Shaping a nanobody against an SprT-like domain-containing protein

The target is an SprT-like domain-containing protein from Pseudomonadota, possibly a single domain of it: MDLSVAEALAQRELRRFPQLADWSFGWNRRRRAHGLCRYDRCRIELSALLTAREPDSALILNTIRHEIAHALAGPRAGHGPRWRVWAERVGCTHIASTRAASPEAEPLPARYVLVAIVDGQEQVICHYHRRPSRAFLDSLPHRHVRGRPETRGTLRLERVKTTG

The starting binder is a nanobody of 114 residues: QVQLVESGGGLVQAGGSLRLSCAASGSIDDAVQAGWYRQAPGKQRELVAAILLGRLTFYADSVKGRFTLSRDNAKNTVYLQMNSLKPEDTAVYYCNVIFETSYWGQGTQVTVSS

Backbone model:
């Protein structure tokens, strides 16, 4: 996706939310994360490399909305219930089906979901473009959904391709 | 804050050549993107050519083989060599440099007569 088009899209999406009037958009040089929410700078970011190589604008829009949901939910929400409420309100969807991959798409978005058991039901807590670090994965047995300590020990990473 | 000053635009006959220059007020070594966009009357701005992360060069299909993007980091300058110009290349050409945010030049008019 052309970086100037993606930047305009991100600015448009930020303007939807008066609560984020002091927030801005920026580019980063990260090679593994498509997007980032910088609470210390009140900024949402996209990877220049991964955005430039992504032919599907719907995936770019979803990444922008994912980071805006983080900005709205706050630094302590993670991908918990507060984040999920905002993700729905901003229009961040779970992994959208793409009808075709571009031959020039490289790398493809990594497709992982973090799931937990909430109220006896499997819930998607977070989406990752790439596989999280070994240190993060080793910490999962001790983590829980924010505000839901009973979810401790239920967190696991799943690869989305298991559905297709 | 970085300022961008374009030069080298003008009127040229079809088949002719122009070289656009964009002088930056500061270093462009760490730019995420440096390149050129164009906007024809009544059309959306489009990417013409860019260097991404200092190493990946992109050209629009309509200009491949005719246009050459280069930069001189010592002079903080980006160049667009435009050869075999066509009337459809007529547009305002904008320099673009991206660090954390985008910086744009004022634009330079290129007019290609048939």

The site on the target spans helical residues (L3, S4, E7, A48, L49, A52, R53), strand residues (F25 to N28, R43) and loop residues (D2, R29, R31, R41), so hydrophobic side chains sit among several arginines. The nanobody, numbered sequentially along its chain, meets it with all three CDR loops and framework residues Y37 and W104.

Every structure and outcome here is a computed prediction, untested by experiment. Each design applies its changes to the binder that is best so far, the incumbent.

Do V32->I and Q33->Y, both in CDR1, leave the target bound more firmly than the starting nanobody does? Result: Yes, more firmly, as predicted. Valine rests on the target's A48, whereas the longer isoleucine lies against target W27, N28 and R29. Tyrosine keeps glutamine's contact with target L3 but offers that leucine a ring. Binder L52 also picks up target A48, while binder S102 loses its hydrogen bond to target E7. Fuller hydrophobic packing plausibly explains the gain, and both changes enter the incumbent.

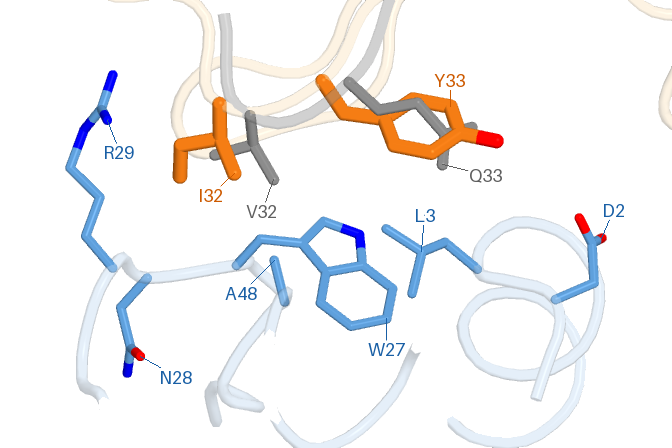
V32->I and Q33->Y near target L3, W27, N28, R29 and A48, with old side chains gray, new ones orange and target residues blue. Each close-up shows one of several predicted models, with close polar atoms joined by dashes; the text goes by what most predictions agree on, which may be fewer bonds.

Which should bind more strongly, the incumbent or a design with Y33->G, L53->F, R55->D and L56->I? Result: The incumbent, by a wide predicted margin. The variant has no reliable placement on the target, so its contacts cannot be read. Glycine removes the ring that covers target L3, a plausible cost, but the three CDR2 changes may contribute.

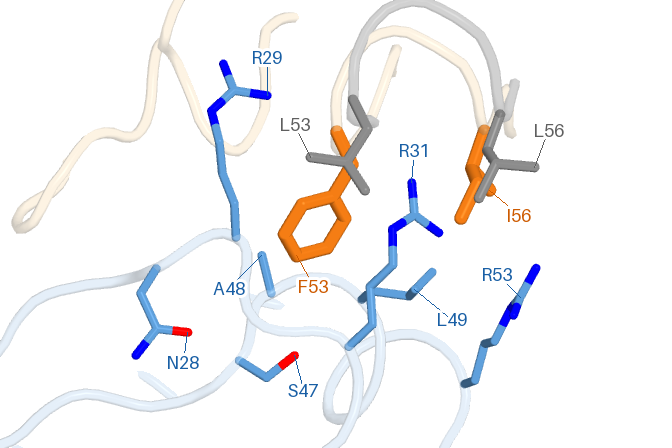
L53->F and L56->I overlaid on the earlier design's pose, near target R29, R31, L49 and R53.

If we introduce D29->E in CDR1 and R55->G in CDR2, should we expect the binder to improve? Result: No, expect a steep decline. Binder D29 has no steady contact, and binder R55 sits near the like charge of target R31, so removing it looks harmless. Yet no dependable complex emerges, and the old contacts do not explain why.

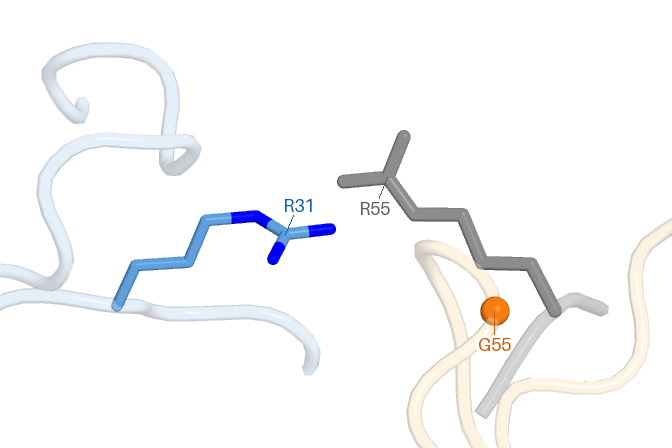
R55->G beside target R31.

Do D30->E, I32->L, Y33->Q and S102->T damage binding? Result: They do; predicted binding suffers. Binder E30 adds a salt bridge to target R29, and binder T102 hydrogen-bonds to target E7. But leucine at 32 trades target N28 for A48, and glutamine replaces the ring on target L3. In CDR2, L52 lets go of target A48 and L53 of target R29. The new polar contacts apparently cannot pay for the lost packing.

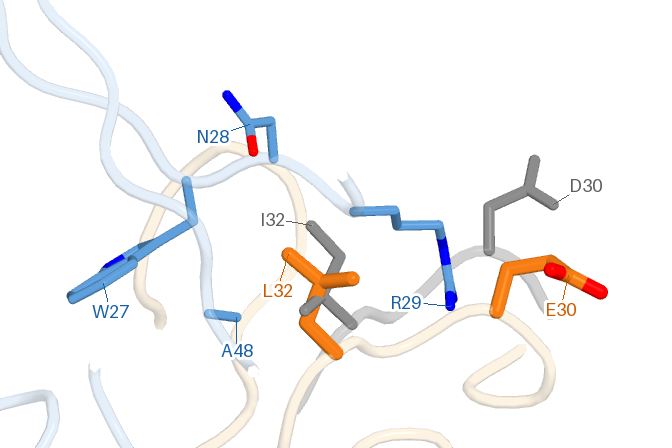
I32->L and D30->E near target W27, N28, R29 and A48.

With L53->F and F58->L in CDR2, is binding tightened or loosened? Result: Loosened, by the look of the model. Phenylalanine at 53 lies on target R29 and L49 just as leucine does, and neither side chain at 58 makes steady contact. Binder Y37 even gains a hydrogen bond to the backbone of target S4. These contacts leave the decline unexplained.

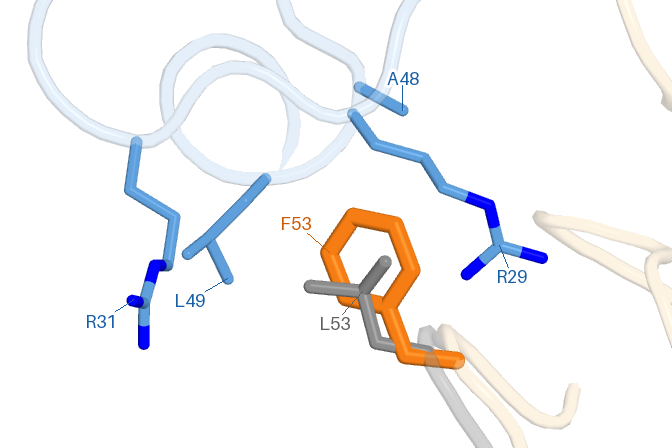
L53->F near target R29, R31, A48 and L49.

Does pairing Y33->G with L53->I improve binding, or is it a liability? Result: It is predicted to be a serious liability. The nanobody finds no convincing position. Glycine again leaves no side chain for target L3, and isoleucine, branching nearer the backbone, may fit target R29 and L49 differently. Both designs with G33 fare badly, though neither tests it alone.

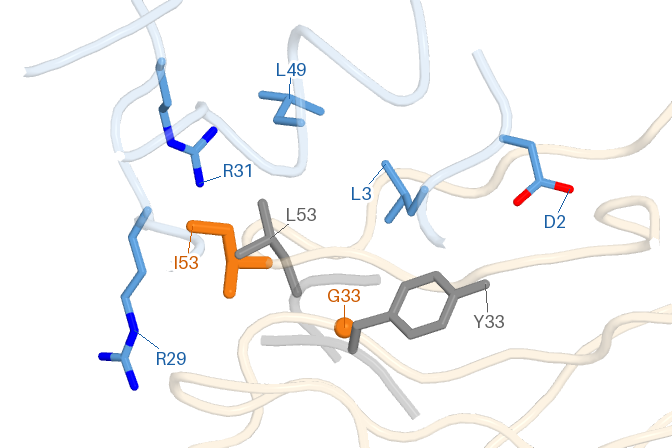
L53->I and Y33->G near target L3, R29, R31 and L49.

Would Y33->F, L56->D, F58->Y and F99->Y hold the target more firmly than the incumbent does? Result: No, far less firmly in the prediction. No trustworthy pose remains. Position 33 loses only a hydroxyl, while binder 56, 58 and 99 had little or no contact. Aspartate at 56 puts a charge near target L49, but also near target R53, so the cause stays unclear.

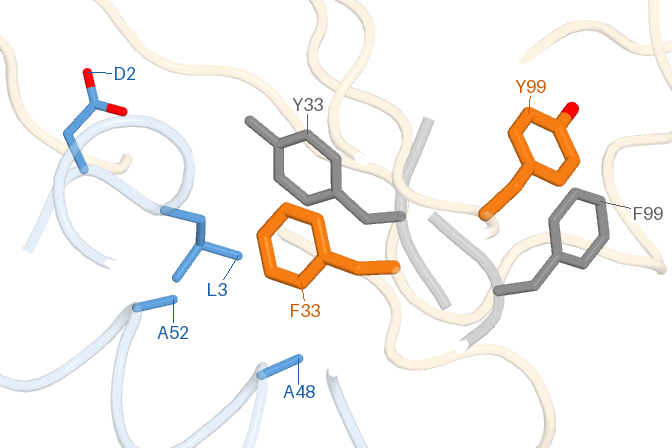
Y33->F and F99->Y with target D2, L3, A48 and A52.

How does a design with L53->H and I98->Y rank against the incumbent? Result: The incumbent is predicted to bind much more strongly. The variant cannot be placed with confidence. Binder I98, in CDR3, nestles against target L3 and W27, where tyrosine may be too bulky. Histidine at 53 is also a more polar partner for target L49, so either change could be responsible.

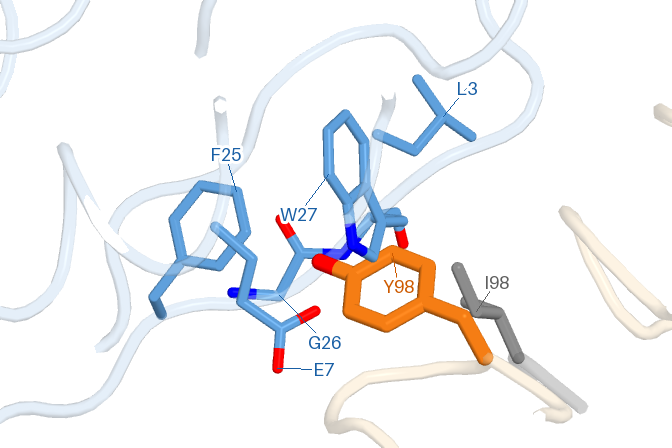
I98->Y overlaid on the earlier design's pose, near target L3, E7, F25 and W27.

Should we expect improvement from rewriting CDR2 with L53->F, G54->D, R55->G and L56->S? Result: Yes, improvement is expected. Where glycine made no steady contact, binder D54 leans on target L49 and forms a salt bridge with target R53. Binder G55 removes the positive charge near target R31, F53 keeps the packing on target R29 and L49, and S56 only grazes that leucine. Better charge matching is the likely reason, although the changes are not separated. All four pass into the new incumbent.

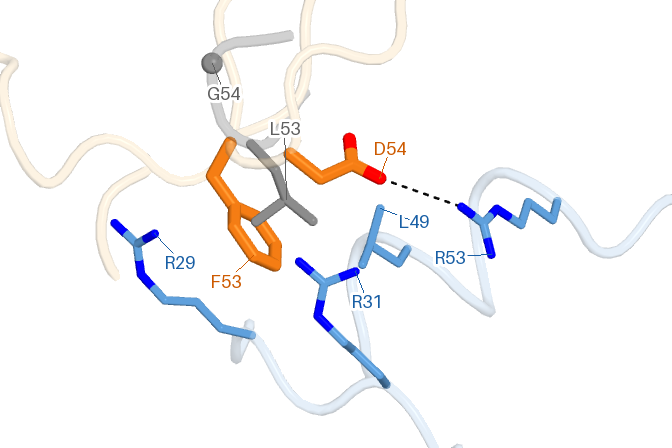
L53->F and G54->D near target R29, R31, L49 and R53.

Is binding harmed by A31->Q and F53->Y? Result: It is; the modelled binding weakens. Both new side chains come with backbone-involving hydrogen bonds to target R29, and binder D29 and Y37 gain hydrogen bonds too. However, binder Y53 and D54 no longer pack against target L49, and binder I98 slips off target L3. Covering those leucines seems to matter more than adding hydrogen bonds.

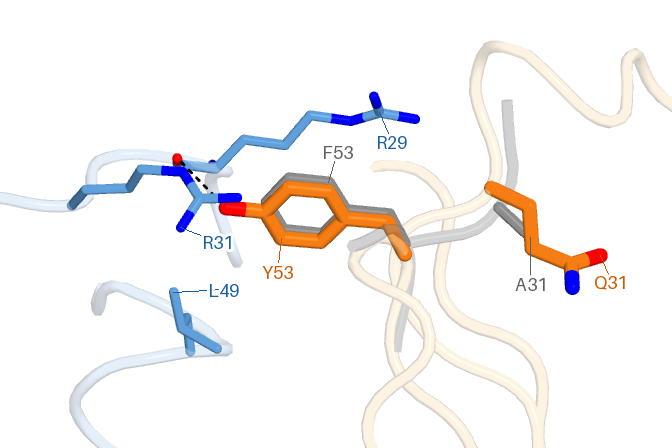
F53->Y and A31->Q near target R29, R31 and L49.

Do Y33->A, A34->V, D54->N and F99->R tighten or loosen the grip? Result: They loosen it, according to the prediction. Alanine at 33 hardly reaches target L3, and neutral asparagine at 54 gives up the salt bridge to target R53. Binder F53 also leaves target L49, while positions 34 and 99 remain marginal. The losses at both ends of the site probably add up.

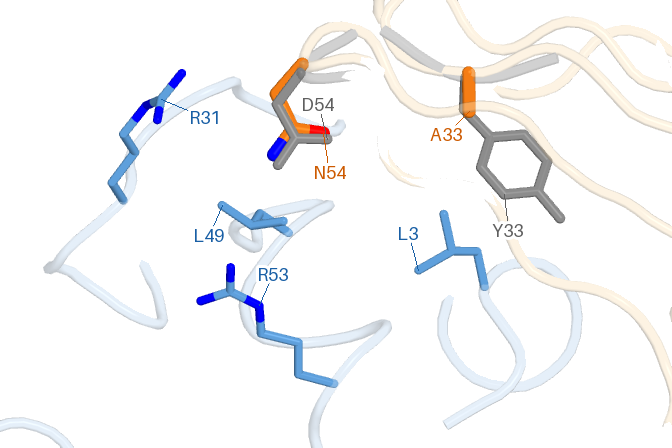
D54->N and Y33->A near target L3, R31, L49 and R53.

Are A31->V and F53->M an asset or a liability? Result: A predicted liability. Valine, like alanine, only brushes target R29, and methionine keeps the contacts with target R29 and L49. Binder L47 and Y37 even gain contacts with target D2 and S4, respectively. A flexible chain may fill position 53 less well than a ring, but the contacts do not settle it.

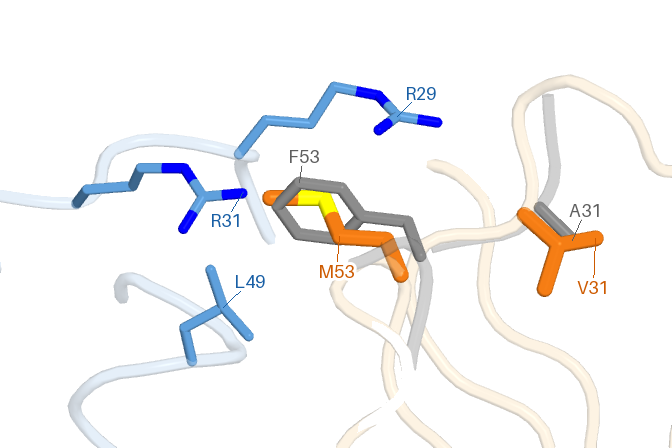
F53->M and A31->V near target R29, R31 and L49.

Is the target held more firmly with D54->E and E100->D? Result: No, less firmly, as computed. Both charges are conserved, but their reach changes. The longer E54 keeps its salt bridge to target R53 and touches target R31, while binder F53 loses target L49. In CDR3, glutamate at 100 bridges target R41 and R43; aspartate keeps the backbone pairing with target W27 but engages only R43 of the two. Side-chain length appears to matter at one position or both.

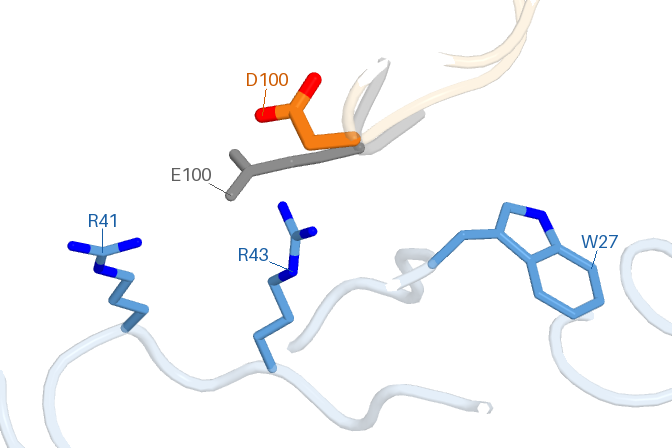
E100->D near target W27, R41 and R43.

Which ranks higher, the incumbent or a design with D29->E and F58->L? Result: The variant appears stronger in the prediction. Binder 29 goes from grazing target R29 to no steady contact, and binder 58 largely withdraws from target A52, so the contacts offer no explanation. Each change appeared earlier in a losing design, suggesting that its effect depends on the surrounding sequence. Both join the incumbent.

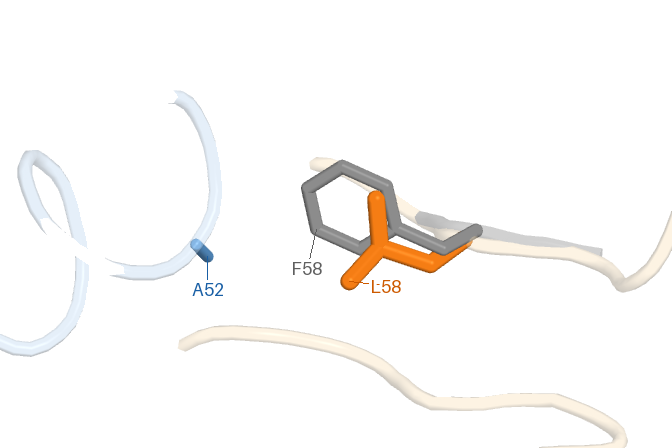
F58->L beside target A52.

If we make A31->M and Y33->E, should the binder improve? Result: No, expect a large decline. Binder M31 gains a backbone hydrogen bond to target R29, but E33 sets a negative charge against the hydrophobic target L3, next to acidic target D2. Binder Y37 loses its hydrogen bond to D2, binder I32 loses target N28, and binder E100 loses its salt bridge to target R43. The misplaced charge may unsettle the wider interface.

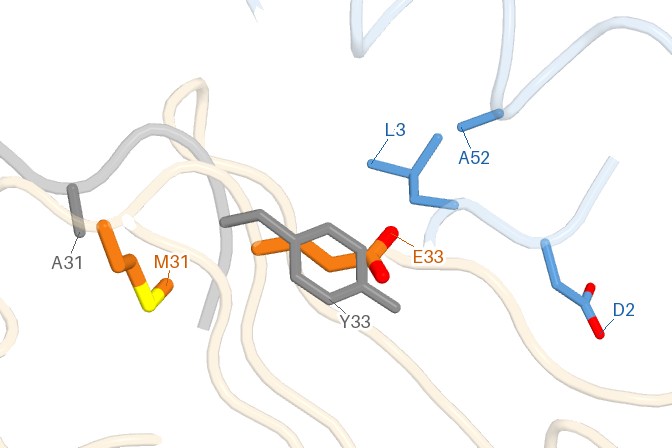
Y33->E and A31->M with target D2, L3 and A52.

Do A31->D, I32->Y, I98->Y and E100->F hurt binding? Result: They do; predicted binding suffers badly. No credible complex is found. Tyrosines replace both isoleucines that touch target W27, probably crowding it, and phenylalanine at 100 cannot form salt bridges with target R41 and R43.

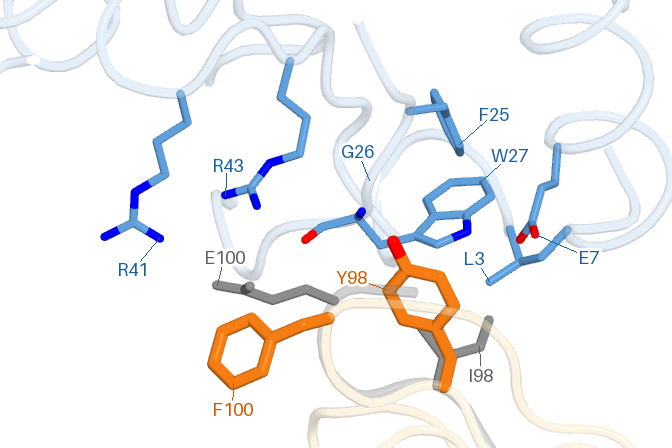
E100->F and I98->Y overlaid on the earlier design's pose, near target L3, W27, R41 and R43.

The best design overall carries D29->E, V32->I, Q33->Y, L53->F, G54->D, R55->G, L56->S and F58->L. It is predicted to bind far better than the start, with a confidently modelled interface: QVQLVESGGGLVQAGGSLRLSCAASGSIEDAIYAGWYRQAPGKQRELVAAILFDGSTLYADSVKGRFTLSRDNAKNTVYLQMNSLKPEDTAVYYCNVIFETSYWGQGTQVTVSS

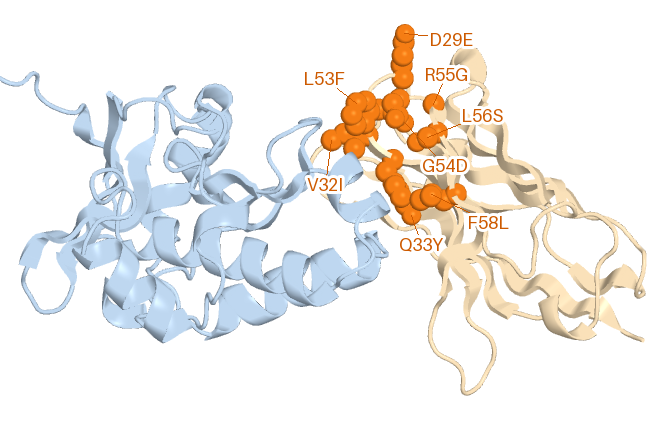
The final complex, with the target pale blue, the binder pale orange and side chains that differ from the start as orange spheres.

So what does this target want? Since changes always came in groups, the lessons are inferences. The predictions favor hydrophobic cover: isoleucines at binder 32 and 98 against target W27, tyrosine at 33 on target L3, and leucine at 52 with phenylalanine at 53 over target L49. They favor acids facing the arginines, with aspartate at binder 54 for target R53 and glutamate at 100 for target R41 and R43, and no positive charge at 55. Around this core, binder D30 and E100 make backbone hydrogen bonds with target R29 and W27, while binder Y37, S102 and W104 hold target D2, E7 and S4.

The predictions disfavor small or charged side chains at binder 33, tyrosine at 98, shortening or removing the acid at 100, and gaining hydrogen bonds at the expense of packing on target L3 and L49.